Edits to a nanobody directed at a DUF306 domain-containing protein

A tyrosine on a strand of the target stands out in this site, with a phenylalanine and an isoleucine for hydrophobic company and loops rich in serine and acidic residues around it. The target is a DUF306 domain-containing protein from Thermodesulfobacteriota, possibly a single domain of it, and the binder is a 113-residue nanobody. Every structure here, and every gain, loss or neutral result, is a computational estimate and not a measurement.

Target sequence: MKTLTLSALFTLILSTTSFAQRSTEPLDFRGIEWDTYYSAIPGMTKKYSKDEKIDVFKKDGDEMTIGNCKLDTLTYEGFNGRIYKANMTFSTCNASSVFNSFKQKYGECTDIEDSLDHYICTWEWKRIKLVFAIDSESSATEITYTQKMVEREYQTYLKEKRGAKKDQF

Starting nanobody: DVQLVESGGGLVQPGGSLRLSCAASESILRTSNLAWYRQGPGEQRELVAVIWTVGATRYADSVKGRFTISRDNAKNMVYLLMSNLRPEDTAVYYCNRSRTAPWGQGTQVTVSS

Modelled complex:
Amino acid sequence: MKTLTLSALFTLILSTTSFAQRSTEPLDFRGIEWDTYYSAIPGMTKKYSKDEKIDVFKKDGDEMTIGNCKLDTLTYEGFNGRIYKANMTFSTCNASSVFNSFKQKYGECTDIEDSLDHYICTWEWKRIKLVFAIDSESSATEITYTQKMVEREYQTYLKEKRGAKKDQF
Amino acid sequence: DVQLVESGGGLVQPGGSLRLSCAASESILRTSNLAWYRQGPGEQRELVAVIWTVGATRYADSVKGRFTISRDNAKNMVYLLMSNLRPEDTAVYYCNRSRTAPWGQGTQVTVSS
Repeated sequence: MKTLTLSALFTLILSTTSFAQRSTEPLDFRGIEWDTYYSAIPGMTKKYSKDEKIDVFKKDGDEMTIGNCKLDTLTYEGFNGRIYKANMTFSTCNASSVFNSFKQKYGECTDIEDSLDHYICTWEWKRIKLVFAIDSESSATEITYTQKMVEREYQTYLKEKRGAKKDQF
Repeated sequence: DVQLVESGGGLVQPGGSLRLSCAASESILRTSNLAWYRQGPGEQRELVAVIWTVGATRYADSVKGRFTISRDNAKNMVYLLMSNLRPEDTAVYYCNRSRTAPWGQGTQVTVSS
């Protein structure tokens, strides 16, 4: 019997009290609760800013795998330093295996967008959106967790910033 | 670099069928999306079918219902089954992982009476 398989099975069983049918929502990522300030997370290091509200982070010593796949990148975004997004890419592993593991954990996609150019599966909960995406121009698979409330705060800020600029004319 | 080799082309009458094959030297097919493209005389290369690593398939409108893409990972093969062929399907057919990956020689399909 393989230790990894038994650990995964026992972990699922041991979470029964907090595991209601609706509680499969990924309210944290690797023990990081969404909306946590980056300064409270050991090893969370700012790498650059996208704009005055959004910074991009990497976590020192982060586990660079998902399932049996080695990640090329794993980054986090913070709105005013509050972590609300995690993004992963990989290109050297069978995306089908990872995708099937997500489907086992979260069920069928809430939405599928596919075409000649893209295959995009979305799981959507009350607070979190998970996107699994592949495209024909890249050998990379991209996986993104987004906390929707903080993202809406950012979108509201952007709308207000555009309104303020209009008032200058 | 892994080479993809196309085969199975030929001359066929309208309404006929052909099965194209795309072979890989390694297990690259398990980790890559695979697509069939075609290029007619004096035309741009166009994407006609894709099989995603997750198993989903998609087709250009011009071939939908007539062409079927499939994958056999055990044999490292991707196929394009072409049915009810028309003169406008005449082209060199290529399989590739993306538009920017190295192209093979392709396989000629000619639909003519």

Numbering is sequential along each chain and follows no antibody scheme. At the start, the binder's CDR2 makes most of the contacts: W52, V54 and A56 all meet that tyrosine, target Y119, while R58 forms a salt bridge with target D114. Each trial edits the best design so far, called the parent, and is compared with it.

Trial 1 makes W52→Y in CDR2, and the predicted effect is positive. The tryptophan lies across target D117, H118, Y119 and I134 to S136. The tyrosine keeps much of that packing and adds hydrogen bonds to the backbone of target S115 and H118, while binder N33 gains bonds to target S136 and S139. A narrower ring with a hydroxyl appears to suit this partly polar surface. The variant becomes the parent.

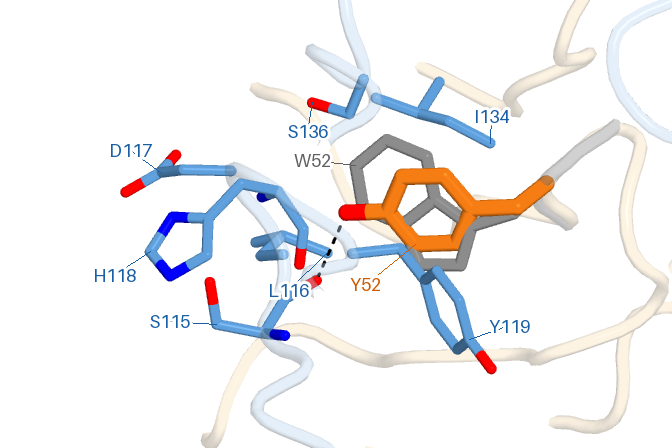
W52→Y beside target S115, H118, Y119 and I134, with the old side chain gray, the new one orange and target residues blue. The close-ups each come from a single predicted structure, whose polar contacts are dashed; the text counts only contacts that most of the models share.

In trial 2, T53→N in CDR2 has a neutral predicted effect. The threonine only grazes target A95, S96 and I134. The asparagine also reaches target C93, N94 and S139, but just as lightly, and its amide finds no hydrogen bond. The parent stays.

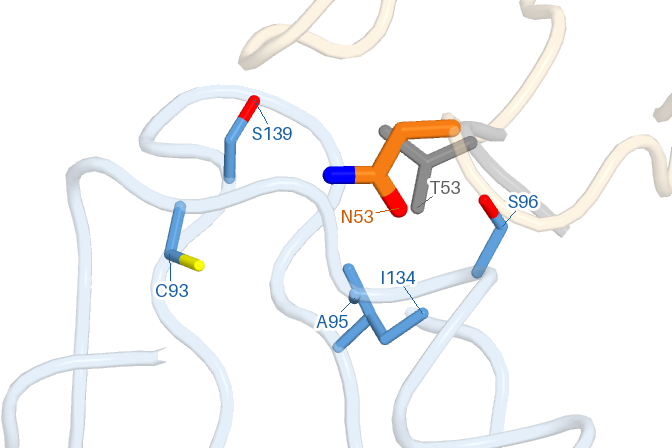
T53→N near target A95, S96 and I134.

Trial 3 tests N33→A in CDR1, with a strongly negative predicted effect. The asparagine bonds to the backbone of target D135 and S136, and the residue also engages target S139 through both side chain and main chain. With alanine, the complex cannot be modelled reliably, which suggests that the amide anchors the binder. N33 is kept.

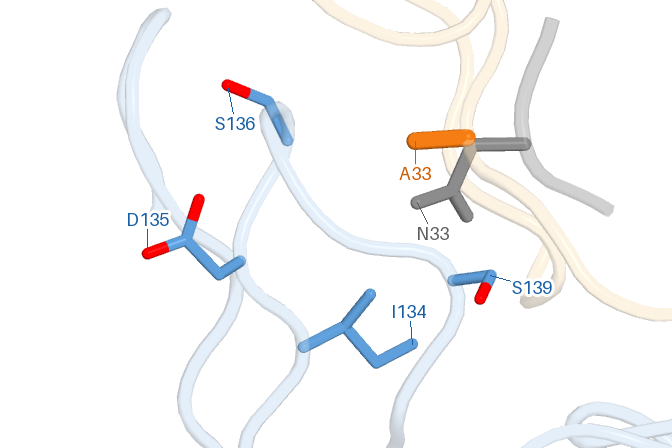
N33→A with target D135, S136 and S139.

For T31→S in CDR1, trial 4, the predicted effect is negligible. The threonine rests against target T92 and C93, and the serine against C93 alone. The lost methyl group seems to contribute little, and the parent is unchanged.

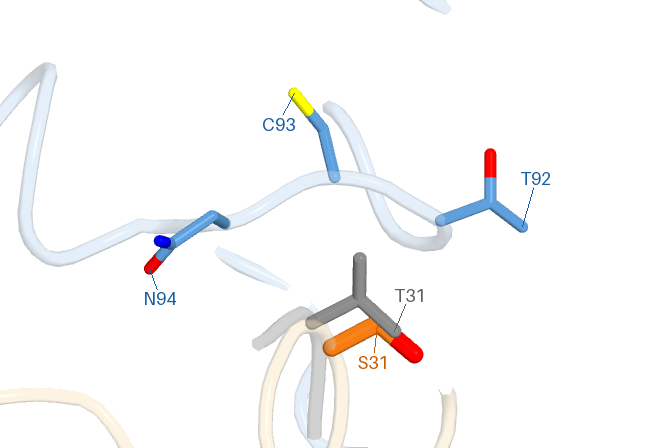
T31→S next to target T92, C93 and N94.

Trial 5 pairs N33→Y with S98→H in CDR3, and the predicted effect is large and negative. In the parent, S98 merely brushes target E137, whereas N33 holds the D135 to S139 segment. The variant has no dependable placement. Given trial 3, losing the asparagine could be enough, although the histidine's share is unknown. Both edits are dropped.

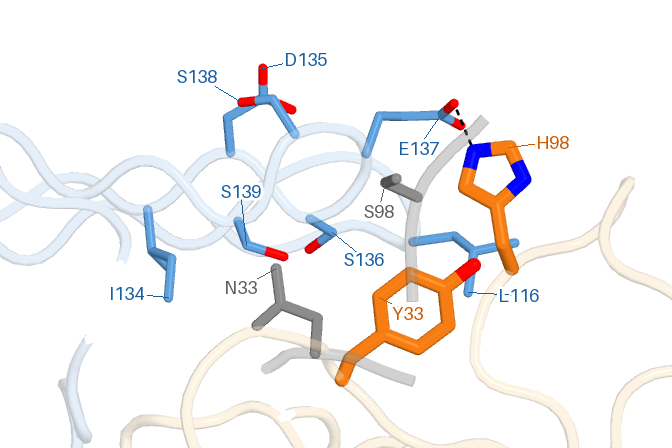
N33→Y and S98→H along target I134 to S139.

V54→L in CDR2, trial 6, gives a sharply negative predicted effect. The valine sits in a hydrophobic patch formed by target F99, Y119 and I134. Leucine is also nonpolar but branches farther from the backbone, and its binding mode is uncertain. Shape may matter here as well as hydrophobicity. The valine stays.

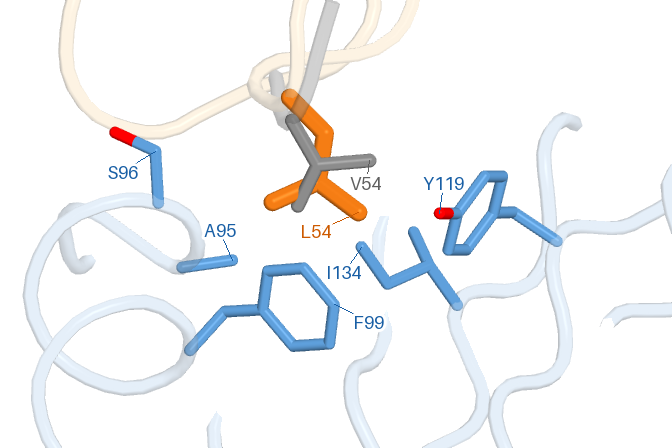
V54→L among target F99, Y119 and I134.

Trial 7 makes V54→I, and the predicted effect is neutral. Isoleucine retains the contacts with target F99, Y119 and I134 and extends to S96. Like valine, it branches at the beta carbon, which may explain why it is tolerated where leucine is not. It is not adopted in this trial.

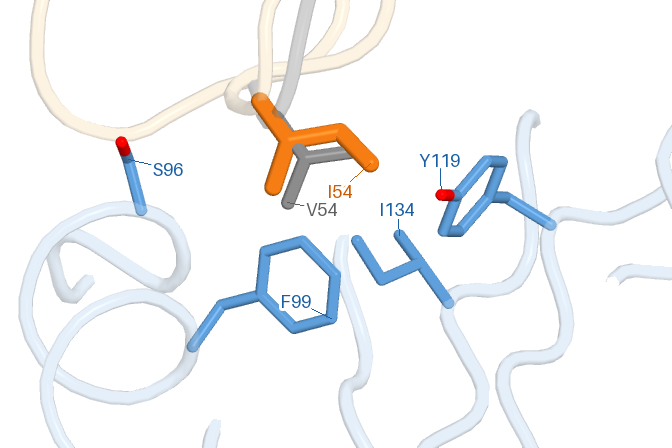
V54→I with target S96, F99, Y119 and I134.

Trial 8 combines T53→L and V54→F, for a strongly negative predicted effect. The parent's light touch on target A95 and S96 and its packing against F99, Y119 and I134 give way to an unreliable model. The larger side chains may crowd the patch, but neither can be blamed separately. Neither is kept.

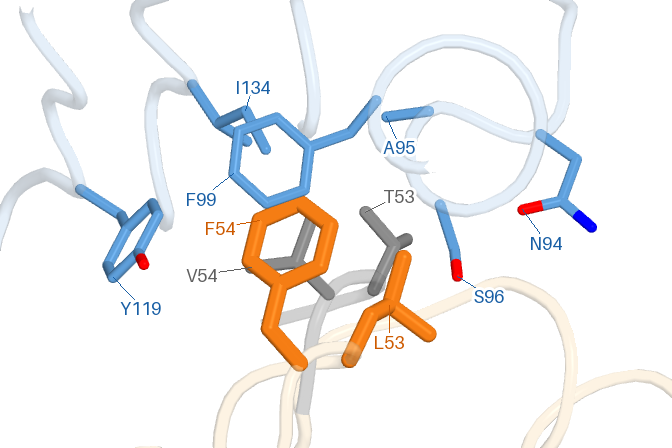
T53→L and V54→F near target A95, S96, F99 and Y119.

With R30→Q in CDR1 and R58→K in CDR2, trial 9 has a positive predicted effect. Residue 30 goes from resting on target N94 to skimming it. In the parent, R58 contacts target D114 and S115 but no longer forms the starting salt bridge; lysine restores that bridge and also reaches L116. The charge pair is a plausible contributor, though the edits are not tested apart. Both enter the parent.

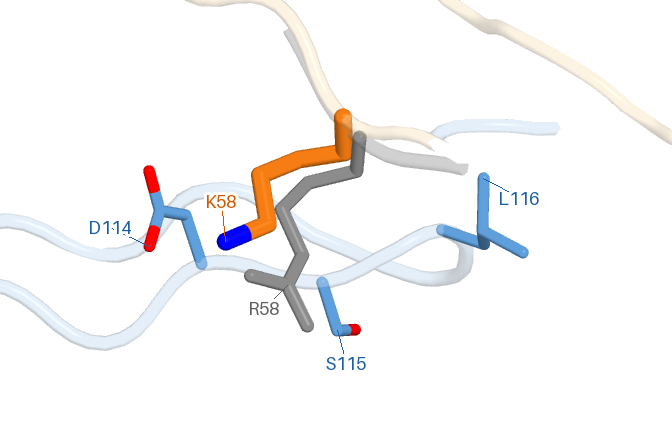
R58→K beside target D114, S115 and L116.

In trial 10, the predicted effect of V54→Q is strongly negative. The valine's contacts with target F99, Y119 and I134 are replaced by no trustworthy arrangement. Glutamine lacks the beta branch and brings a polar amide to nonpolar surroundings, and either could be costly. The parent stands.

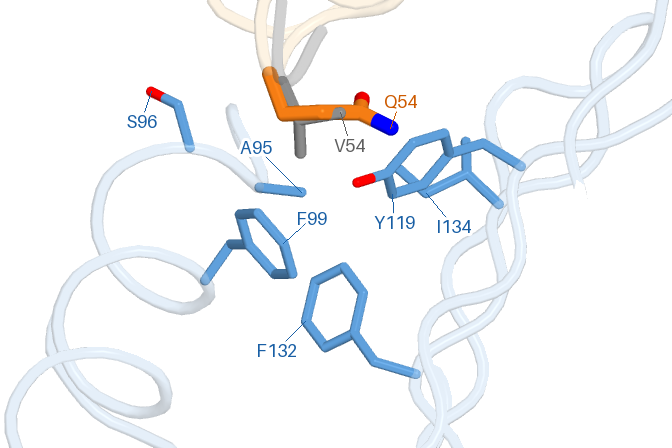
V54→Q, laid onto the parent's pose, with target F99, Y119 and I134.

Trial 11 makes A56→L in CDR2, and the predicted effect is negative. Alanine contacts target Y119, and leucine adds D114. Elsewhere, binder Y37 gains a hydrogen bond to target E137. The added contacts do not explain the decline, though a bulky nonpolar group may sit poorly beside the aspartate that pairs with K58. A56 is retained.

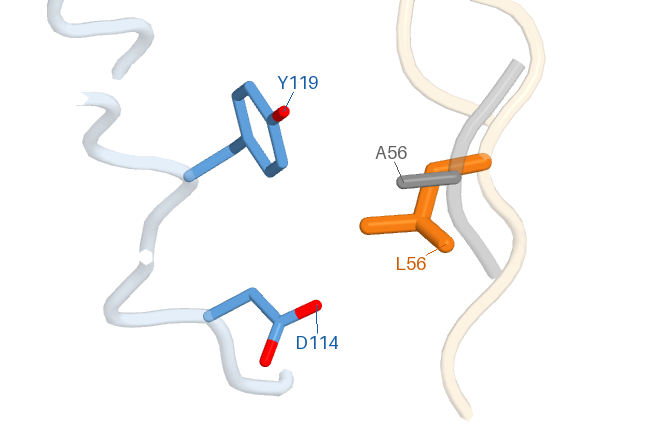
A56→L with target D114 and Y119.

Trial 12 joins S32→T in CDR1 with Y52→W, and here the predicted effect is negative. Either residue at 32 only grazes target S139. The tryptophan touches more of the target but lacks the tyrosine's bonds to the S115 and H118 backbone, and binder N33 loses bonds to target D135, S136 and S139. This mirrors trial 1 and points toward position 52, although S32→T is not isolated. Both are discarded.

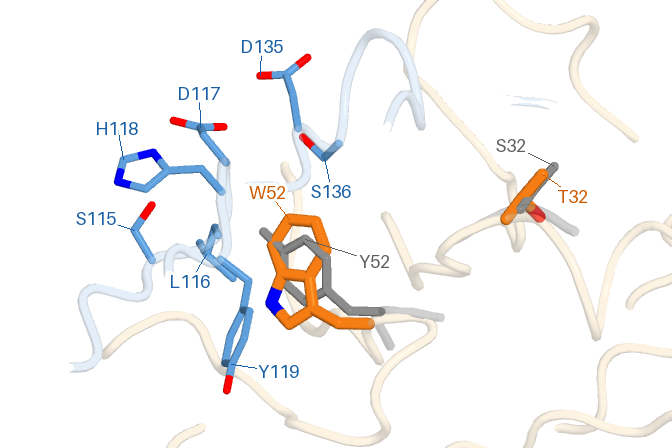
Y52→W and S32→T, with target S115, H118, Y119 and S136.

N33→Q and Y52→H together, in trial 13, produce a large negative predicted effect. No reliable complex emerges. Glutamine moves the amide farther out than the one that bonds to target D135, S136 and S139, and histidine is probably too short to reach the S115 and H118 backbone as tyrosine does. Either could be responsible, and the parent stays.

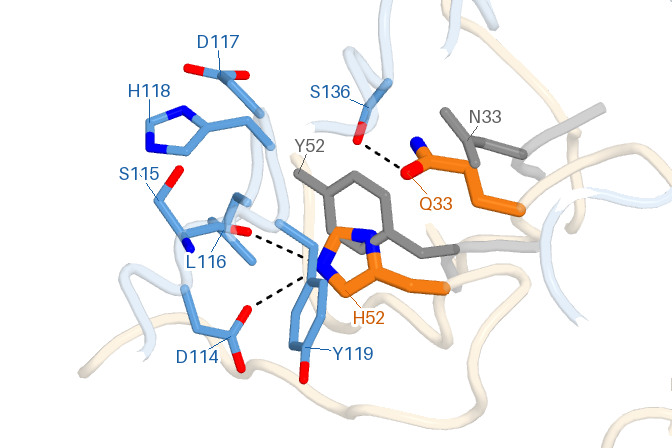
N33→Q and Y52→H, with target S115, H118, Y119 and S136.

Trial 14 makes T53→V and V54→I, and the predicted effect is positive. Valine keeps the threonine's faint contacts with target A95, S96 and I134 while trading a hydroxyl for a methyl. Isoleucine again adds target S96 to the hydrophobic contacts. Since V54→I alone is neutral on an earlier parent, the gain may come from the valine or from the combination. Both edits are carried forward.

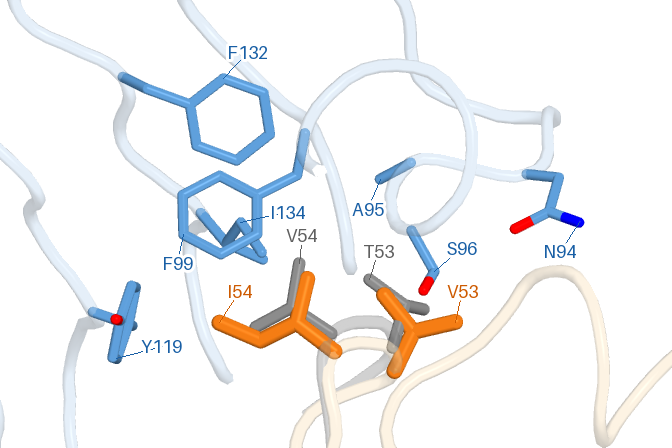
T53→V and V54→I near target A95, S96, F99, Y119 and I134.

For Y59→A at the end of CDR2, trial 15, the predicted effect is positive. Tyrosine and alanine alike make only marginal contact with target L116, so the contacts do not account for the gain. The alanine joins the parent.

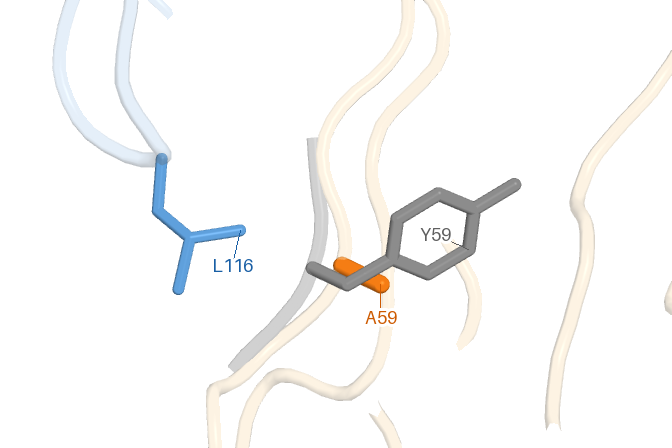
Y59→A near target L116.

Trial 16 tests S32→G with Y52→Q, and the predicted effect is strongly negative. Residue 32 still just skims target S139. The glutamine bonds to target S136 and touches Y119, but gives up S115, H118 and I134. Binder K58 exchanges its salt bridge with target D114 for a backbone hydrogen bond. The missing ring is a likely cause, though glycine may also loosen CDR1. Neither edit is adopted.

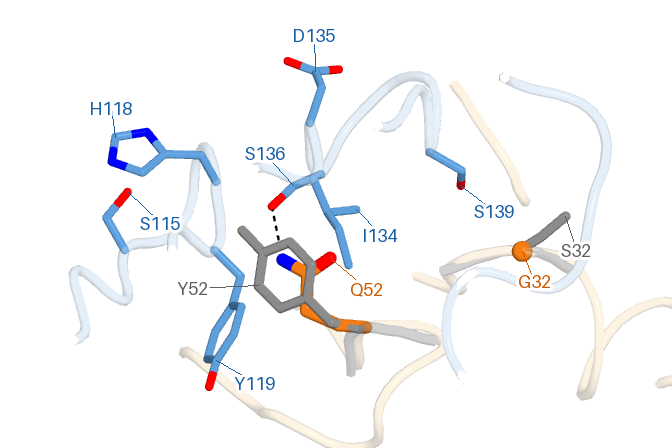
Y52→Q and S32→G, with target H118, Y119, S136 and S139.

In trial 17, Y52→L has a strongly negative predicted effect. Leucine touches only target Y119 and S136, losing the backbone bonds and the packing against H118 and I134. Binder V50 leaves target L116, and contact with target E137 passes from binder S98 and R99 to Y37 and L47. This single edit suggests that hydrophobicity alone cannot stand in for the ring and its hydroxyl. Y52 stays.

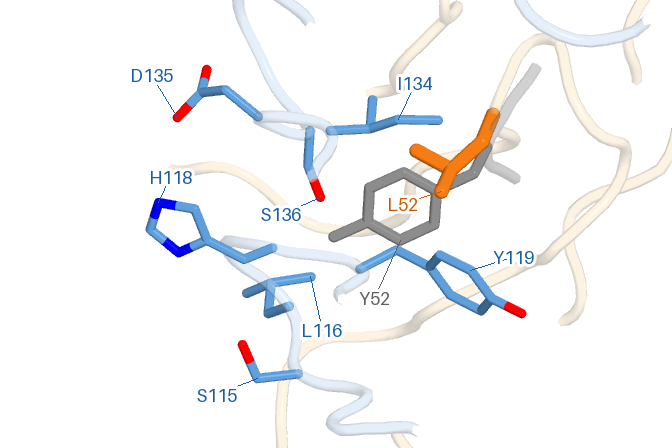
Y52→L with target S115, H118, Y119 and S136.

Trial 18 combines Y52→N and A56→L, with a large negative predicted effect. The asparagine contacts only target I134, while leucine, like alanine, meets Y119. Binder V53 and I54 gain contacts, but N33 loses a bond to target S139 and K58 loses its salt bridge. Both edits may contribute, as A56→L is unfavorable alone and no other replacement has matched Y52. The parent is retained.

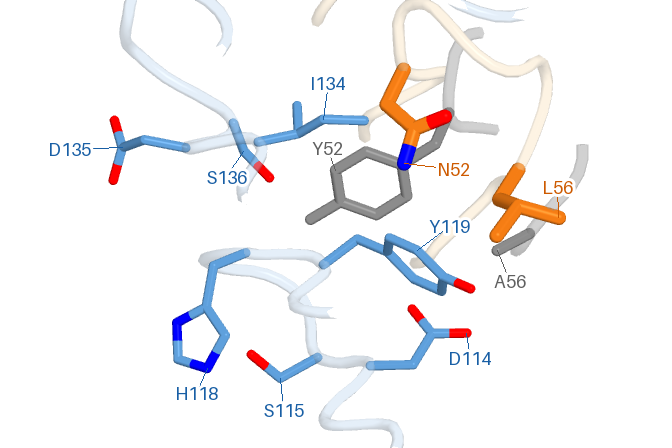
Y52→N and A56→L, with target D114, Y119 and I134.

The best design overall is that of trial 15, carrying R30→Q, W52→Y, T53→V, V54→I, R58→K and Y59→A. Relative to the start, the predicted effect is strongly positive, and the interface is modelled with confidence.

Final nanobody: DVQLVESGGGLVQPGGSLRLSCAASESILQTSNLAWYRQGPGEQRELVAVIYVIGATKAADSVKGRFTISRDNAKNMVYLLMSNLRPEDTAVYYCNRSRTAPWGQGTQVTVSS

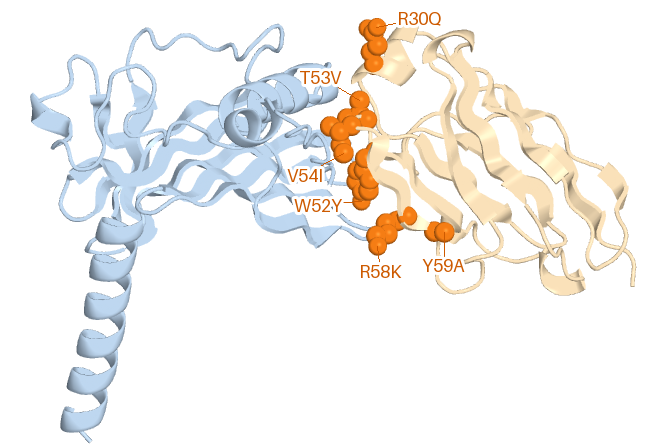
The final complex, with the target pale blue, the binder pale orange and side chains that differ from the start as orange spheres.

Against this target, the predictions favor an interface carried by binder positions 33, 52 and 54. Position 33 calls for asparagine, bonding to target D135, S136 and S139. Position 52 does best with tyrosine, whose ring lies against target H118, Y119 and I134 while it bonds to the S115 and H118 backbone. Position 54 suits a beta-branched hydrophobic residue, valine or isoleucine, against target F99, Y119 and I134.

Around these, the predictions favor a small residue at binder position 56 and alanine at 59. Lysine at 58, facing target D114, and valine at 53 also belong to the favored design, though each improves it only as part of a pair. Binder L47 and V50 cover target L116, and S98 and R99 meet target E137, while position 31 accepts threonine or serine. The changes to avoid are replacing N33 or Y52, placing leucine or glutamine at 54, enlarging 53 and 54 together to leucine and phenylalanine, and putting leucine at 56.